The binder covered a patch of β-strands and adjoining loops on a bacterial DUF1579 domain-containing protein, a surface where hydrophobic side chains lie among charged ones, several of them arginines.

Target sequence: MQVVQAALGGGFHEVLAAPGRAPEIPAELDAYGWLVGSWALEVRHYRVDLRGQGVTGEVHFGWVLEGRAMQDVWIMPRRAQRAAAPDRSRNMYGTTLRVWDPSIEAWRVSWFNPVAGVHEEMIGRRCGDEIVQLGRHANGTPTRWRFTEIAPASFRWIGEALEADGKTWRLEGEFQASRVAP

Starting binder, a helical minibinder of 74 residues: MKPLTRQERIAARWIRDRGPDLTDNPDLLKAHLVLYGVDPDGDSDSDSDSDEALARAARTAADLLRRLEAEDRR

Computed backbone of the complex, before any changes:
Amino acid sequence: MQVVQAALGGGFHEVLAAPGRAPEIPAELDAYGWLVGSWALEVRHYRVDLRGQGVTGEVHFGWVLEGRAMQDVWIMPRRAQRAAAPDRSRNMYGTTLRVWDPSIEAWRVSWFNPVAGVHEEMIGRRCGDEIVQLGRHANGTPTRWRFTEIAPASFRWIGEALEADGKTWRLEGEFQASRVAP
Amino acid sequence: MKPLTRQERIAARWIRDRGPDLTDNPDLLKAHLVLYGVDPDGDSDSDSDSDEALARAARTAADLLRRLEAEDRR
Repeated sequence: MQVVQAALGGGFHEVLAAPGRAPEIPAELDAYGWLVGSWALEVRHYRVDLRGQGVTGEVHFGWVLEGRAMQDVWIMPRRAQRAAAPDRSRNMYGTTLRVWDPSIEAWRVSWFNPVAGVHEEMIGRRCGDEIVQLGRHANGTPTRWRFTEIAPASFRWIGEALEADGKTWRLEGEFQASRVAP
Repeated sequence: MKPLTRQERIAARWIRDRGPDLTDNPDLLKAHLVLYGVDPDGDSDSDSDSDEALARAARTAADLLRRLEAEDRR
């Protein structure tokens, strides 16, 4: 018996995922490979100071698109608490796609949070001991998102927006991340 | 005229292509230069946002653009 027509193998998730970084990406310019895995988040700031209020989240990173992109899913509140999720102002179930662009030796970064109707585009690179992502809010306000205080099992994430004086970066978000064992 | 490094050339092309988007936002211009490892003046006070630090970043960018233009005419 002959198979008349083979089906396309695998479903969406199988074809999305990749086992590692694409070989054309130089190791010294791989800003994000250290993030692969799962992280618990303490939410320290999101529009307002939230320290000590027990606000938590989670973020998960993986290689996708044959290793030419790093993708995350950023979740606040964490999945176990979503049945009681707050309104849209403190709510996140979004994704960041970080695509390598050799023509600029940097990563083109797109964040979407459909819960809040937010889209951000940025350019990302390793900068010293940090990973820095520069872009704009939809209203044109310049933004700077950083992974800082980077260690094997932890990092701090800071989001800032440039004030109208063109000189002052205002805090918009701060997360403390701890790696979760598989 | 000094040849651009690879990183300087990439930074210069990006600044040229973004034009007013960067030149009207001096802290973003400075941040972009630093992102590509371009030190505006070798000053260790690179995280300063003083008017003088921002002016130095603008002069660095102008120099890179002039050097890029010279390379492109060759």

Nothing was measured in the lab: the structures and all changes in binding were computed predictions. Each mutant was made from the best design so far, called the reference, and compared with it. Below, residues numbered above 100 belong to the target and all others to the binder.

## Mutant 1

N25F+L28P+Y36D underperformed the starting design by a wide margin in silico, and could not be placed reliably on the target. In binder helix 3, L28 had rested on target P142, while Y36 had lain against R125 and hydrogen-bonded to the I104 backbone. Loop residue N25 had been peripheral. A helix-distorting proline and the loss of the tyrosine ring were both plausible causes.

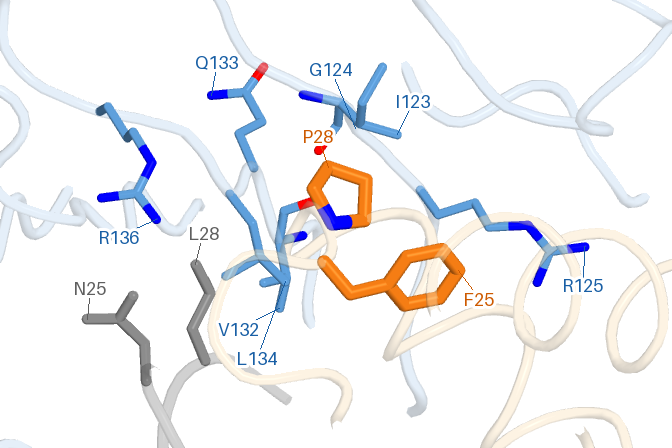
L28P and N25F laid onto the reference pose near target L134 and R136, with old side chains gray, new ones orange and target residues blue. Only one of the repeated predictions is pictured each time, with dashes for its possible hydrogen bonds; the text counts only contacts that most of the models share.

## Mutant 2

Predicted binding was stronger with D27K+V34F, which became the reference. K27 kept the aspartate's contacts with target L162, G166, K167 and W169, and added a backbone-to-backbone hydrogen bond with G166. Further along helix 3, F34 settled against C127, which the smaller valine had only grazed. Either replacement could have supplied the gain.

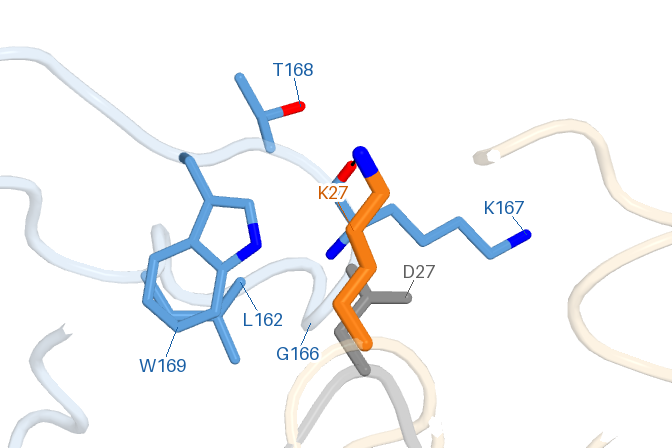
D27K beside target L162, G166, K167 and W169.

## Mutant 3

D21E+D49E+L54F left predicted binding about the same and was not kept. In helix 2, position 21 traded a backbone hydrogen bond with target R136 for a salt bridge. Loop residue E49 only brushed K167, and F54 in helix 4 leaned on that lysine as the leucine had. Each position kept its general chemistry, which may explain the tie.

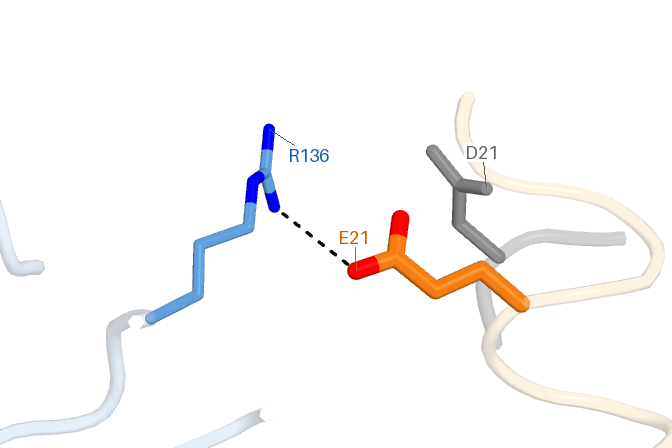
D21E beside target R136.

## Mutant 4

With I10L+Y36I, predicted binding was far weaker, and no dependable bound structure emerged. I10 in helix 1 had covered target I104 and E105, next to the site of Y36. Isoleucine at 36 has no hydroxyl to offer the I104 backbone, a likely cost, although the altered branching at 10 may also have mattered.

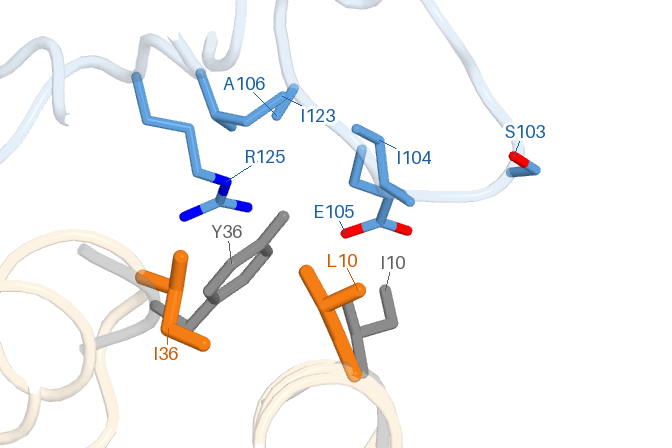
I10L and Y36I laid onto the reference pose near target I104, E105 and R125.

## Mutant 5

F34Q+L35H fell far behind the reference in silico, leaving the binder's placement uncertain. F34 had lain on target C127, and L35 had nestled among R125, C127, V132 and L134, with a backbone hydrogen bond to R125. Both replacements brought polar groups to a largely nonpolar patch, where they probably could not repay the cost of shedding water.

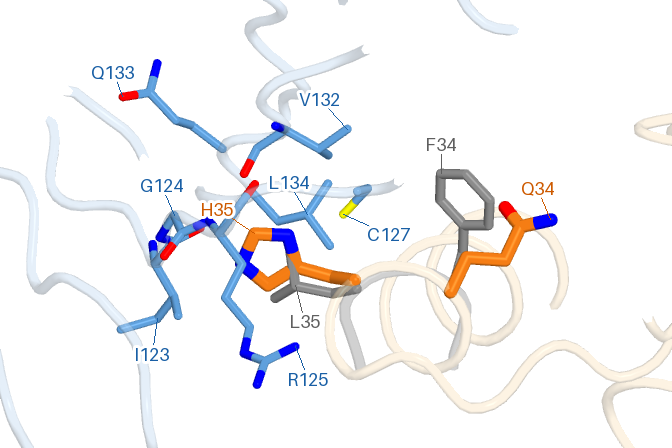
L35H and F34Q laid onto the reference pose near target R125, C127, V132 and L134.

## Mutant 6

Q7R+Y36R greatly weakened predicted binding. In the reference, Q7 in helix 1 hydrogen-bonded to target E105, and Y36 bridged I104 and R125. The mutant's pose was too uncertain to read, but the new arginines may have been repelled by R125, compounding the loss of the tyrosine.

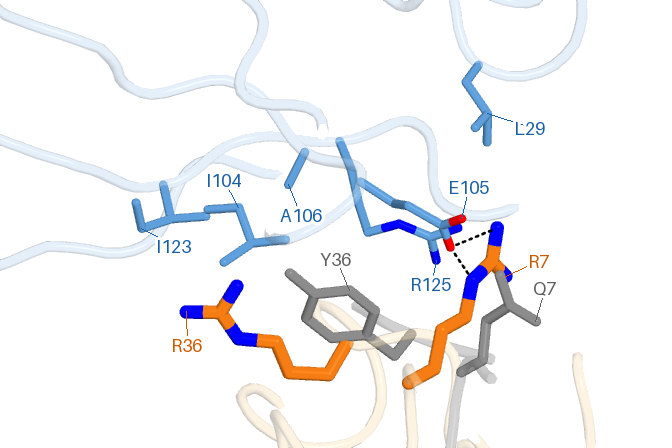
Y36R and Q7R near target I104, E105 and R125.

## Mutant 7

W14V+K27V+A31E outperformed the reference in silico and took its place. E31 in helix 3 kept the alanine's contact with target L134 and reached R144 to form a salt bridge. Both valines gave up contacts: V14 retained I104 but lost I123, and V27 retained only W169. The new charge pair was the most plausible source of the gain, though it was not tested alone.

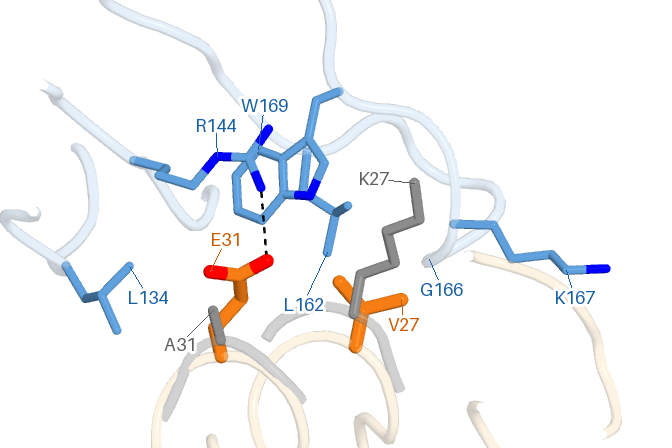
K27V and A31E with target L134, R144, L162 and W169.

## Mutant 8

Predicted binding was weaker for R6G+H32L+L35F. Glycine removed the salt bridge between binder R6 and target E105, while L32 touched L134 as the histidine had. F35 kept the leucine's partners and spread onto I123, G124 and C127. The broader contact brought no net benefit, perhaps because the ring fitted less well or because glycine loosened helix 1.

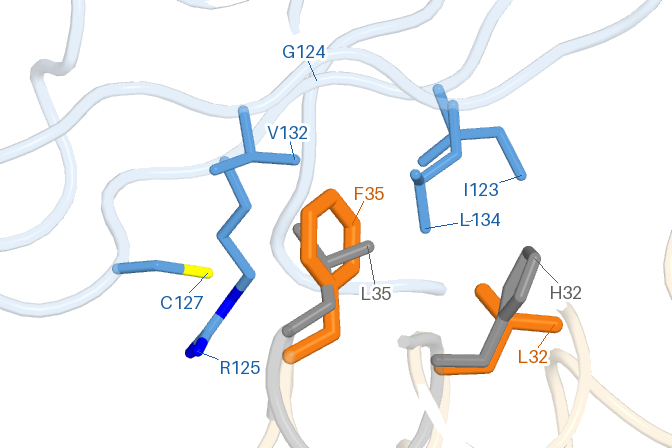
L35F and H32L among target I123, R125, V132 and L134.

## Mutant 9

L35I+Y36L underperformed the reference in silico. I35 still met target V132 and L134 and kept the backbone hydrogen bond to R125, but its packing shifted from R125 to C127. L36 lost the hydrogen bond to I104 and scarcely reached the surface that the tyrosine had covered. Hydrophobic character alone seemed insufficient for this pair of positions.

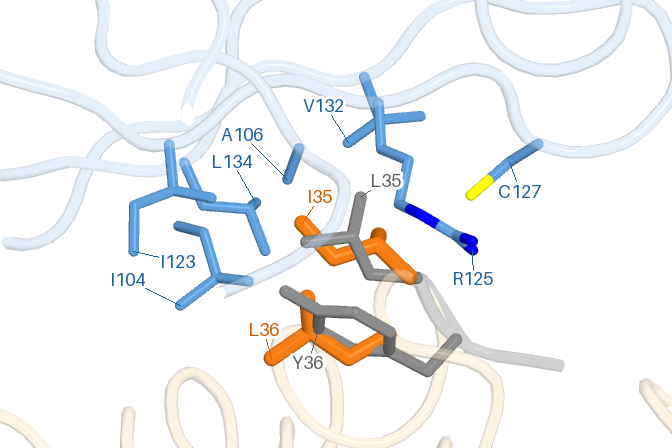
L35I and Y36L with target I104, R125, C127, V132 and L134.

## Mutant 10

D21E+E31H gave weaker predicted binding. H31 lay against target L134, R144 and W169, but the salt bridge to R144 was gone, as expected for a mostly neutral side chain. E21 gained a salt bridge with R136, which the aspartate had only skimmed in this reference. The exchange suggested that pairing with R144 was worth more than pairing with R136.

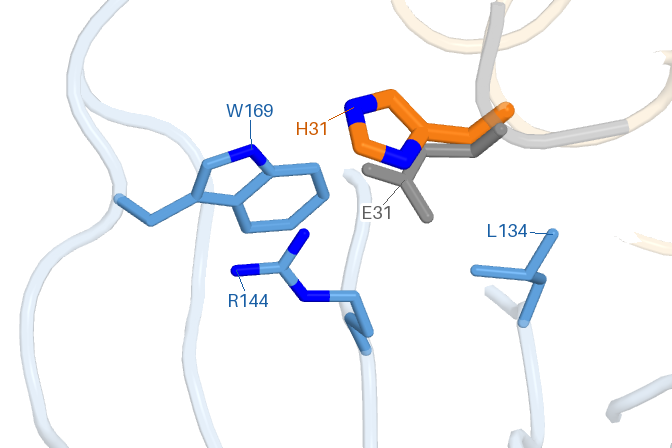
E31H beside target L134, R144 and W169.

## Mutant 11

F34L+L35E sharply reduced predicted binding, and the modelled complex was unreliable. Leucine offered a smaller surface where F34 had met target C127. The likelier problem was the carboxylate at 35, since burying a charge against V132 and L134 would be costly even with R125 nearby.

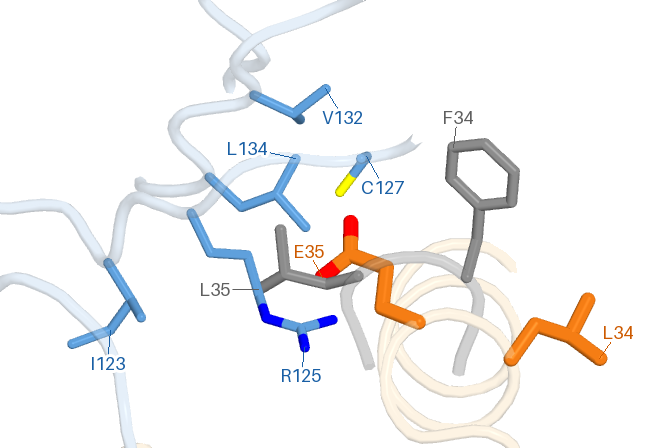
L35E and F34L near target R125, C127, V132 and L134.

## Mutant 12

In silico, L28D+E31A+H32F heavily underperformed the reference. D28 stayed on target P142 and formed a salt bridge with R136, but A31 lost the one with R144, and F32 met L134 more loosely than the histidine had. Again a new pairing with R136 apparently failed to make up for R144, though removing the hydrophobic L28 may have added to the loss.

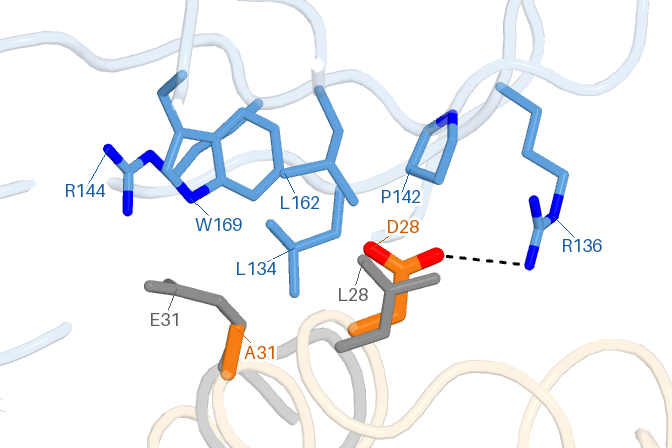
L28D and E31A with target L134, R136, P142 and R144.

## Mutant 13

Predicted binding was far weaker with Q7L+D49E, and the binder had no trustworthy placement. Both positions had been marginal in the reference, Q7 near target E105 and R125 and D49 near K167, so the contacts did not explain the size of the loss. D49E had been tolerated in mutant 3, which cast more suspicion on the leucine.

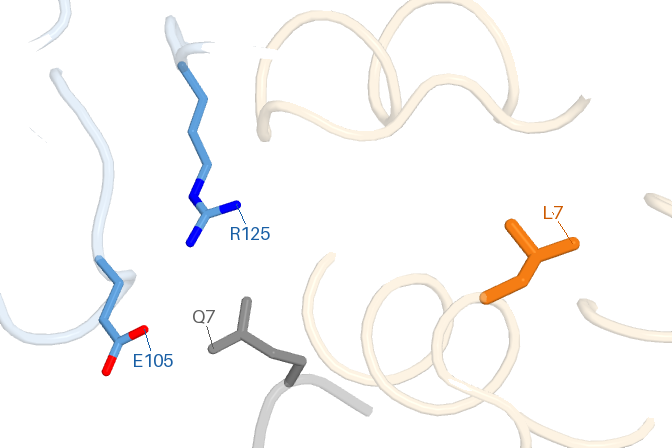
Q7L laid onto the reference pose near target E105 and R125.

## Mutant 14

R6P+H32F roughly matched the reference in silico and was not carried forward. Proline removed the salt bridge to target E105, and F32 made only glancing contact with I123 and L134. Elsewhere, binder D21 gained a backbone hydrogen bond to R136, and L28 reached L134. The R6 salt bridge appeared dispensable, unless these gains masked its loss.

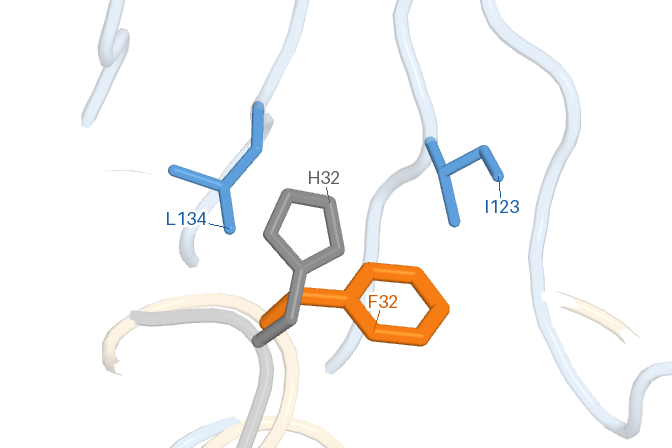
H32F beside target I123 and L134.

## Mutant 15

V14S+L35K caused a large drop in predicted binding, with no credible bound arrangement. V14 had rested against target I104, and L35 against R125, V132 and L134. Serine offered less nonpolar surface, while lysine would have put a positive charge on a hydrophobic patch beside an arginine, probably the greater penalty.

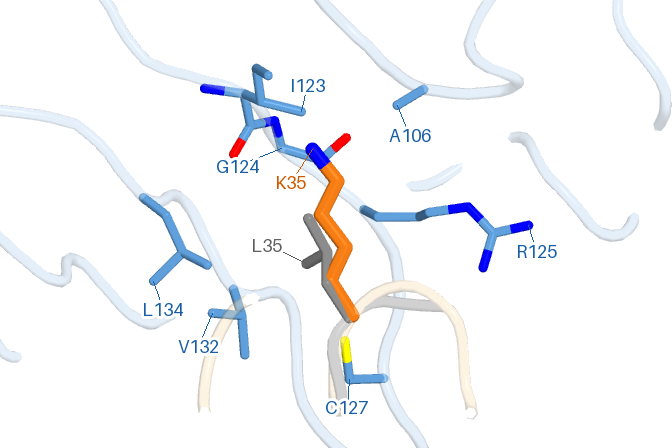
L35K laid onto the reference pose near target R125, V132 and L134.

## Mutant 16

R18M+F34I+L35A underperformed severely in silico. M18 removed a positive charge close to target R136, and new contacts appeared elsewhere, including a salt bridge from binder D17 to target R108. However, I34 lost C127, and A35 touched only R125, without the backbone hydrogen bond. Withdrawing the leucine from V132 and L134 likely outweighed any electrostatic relief.

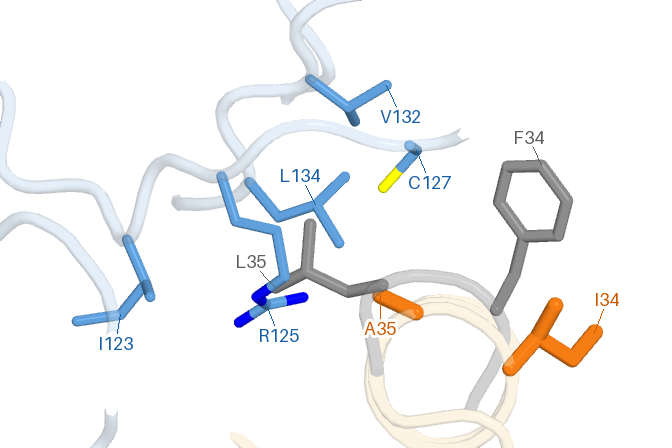
L35A and F34I with target R125, C127, V132 and L134.

## Mutant 17

For R6H+Q7Y+Y36A, predicted binding was much weaker and the pose was unresolved. R6 had paired with target E105, Q7 had sat at the edge of E105 and R125, and Y36 had engaged I104 and R125. Since mutant 14 tolerated the loss of R6, the truncated tyrosine or the added bulk at 7 seemed more to blame.

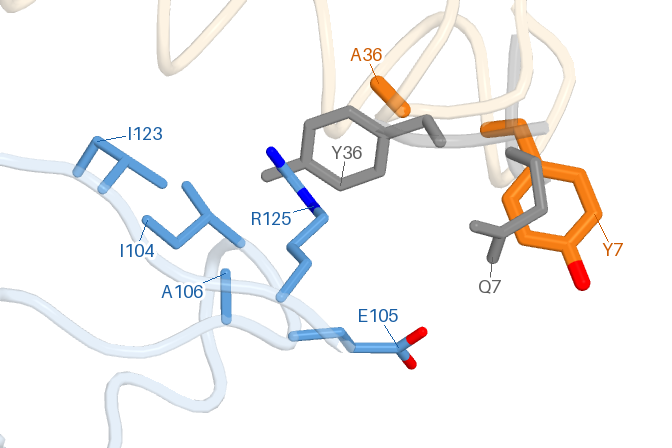
Y36A and Q7Y near target I104, E105 and R125.

## Mutant 18

V27K+H32F strengthened predicted binding and became the reference. The restored lysine, longer than valine, reached target L162 as well as W169. F32 now sat against both I123 and L134, where the histidine had met only L134, and binder E31 gained a hydrogen bond to W169. F32 had made looser contact in mutants 12 and 14, so its fit may have depended on its neighbours.

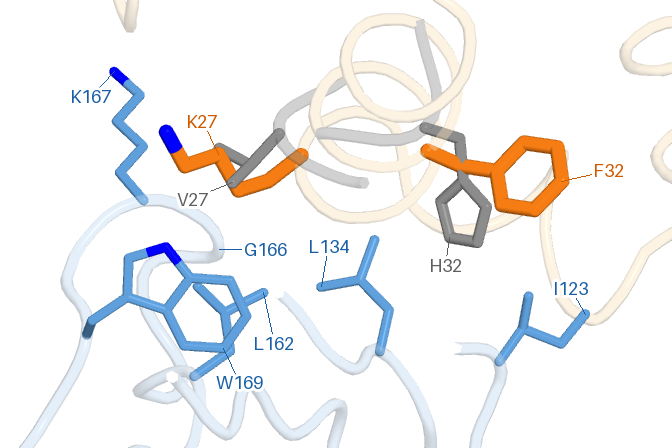
V27K and H32F with target I123, L134, L162 and W169.

## What the target wants from a binder

Mutant 18 was the best design overall and far outperformed the start in silico. It carried W14V+D27K+A31E+H32F+V34F, and its interface was predicted with confidence.

Final sequence: MKPLTRQERIAARVIRDRGPDLTDNPKLLKEFLFLYGVDPDGDSDSDSDSDEALARAARTAADLLRRLEAEDRR

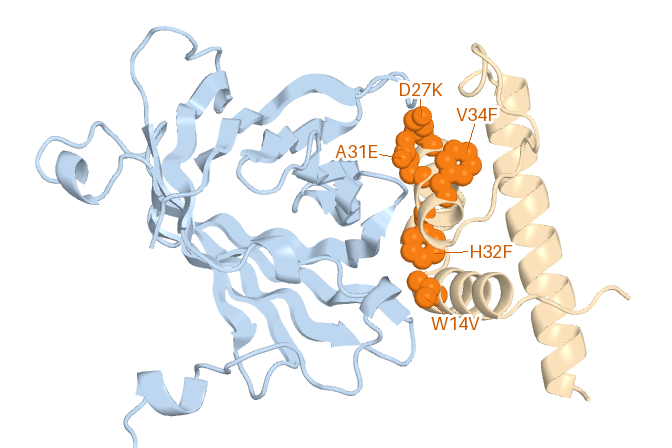
The final complex, with the target pale blue, the binder pale orange and side chains that differ from the start as orange spheres.

The predictions favored an interface carried by binder helix 3. At its center were a leucine at 35, against target R125, V132 and L134, and a tyrosine at 36, lying on R125 and hydrogen-bonding to the I104 backbone. Every mutant that changed either one underperformed, though always alongside other replacements. Around them, the favored set was a glutamate at 31 for R144 and W169, a long side chain at 27 for L162 and W169, leucine at 28 for P142, and phenylalanine at 32 for I123 and L134. F34 was retained, but its contact with C127 was not evident in the final complex.

Helix 1 covered target I104 with the hydrophobic I10 and V14, and kept a small polar amide, Q7, near E105 and R125. The predictions argued against charged, polar or very small residues at 35, replacing Y36 or Q7, putting proline in helix 3, and giving up the R144 salt bridge for one with R136.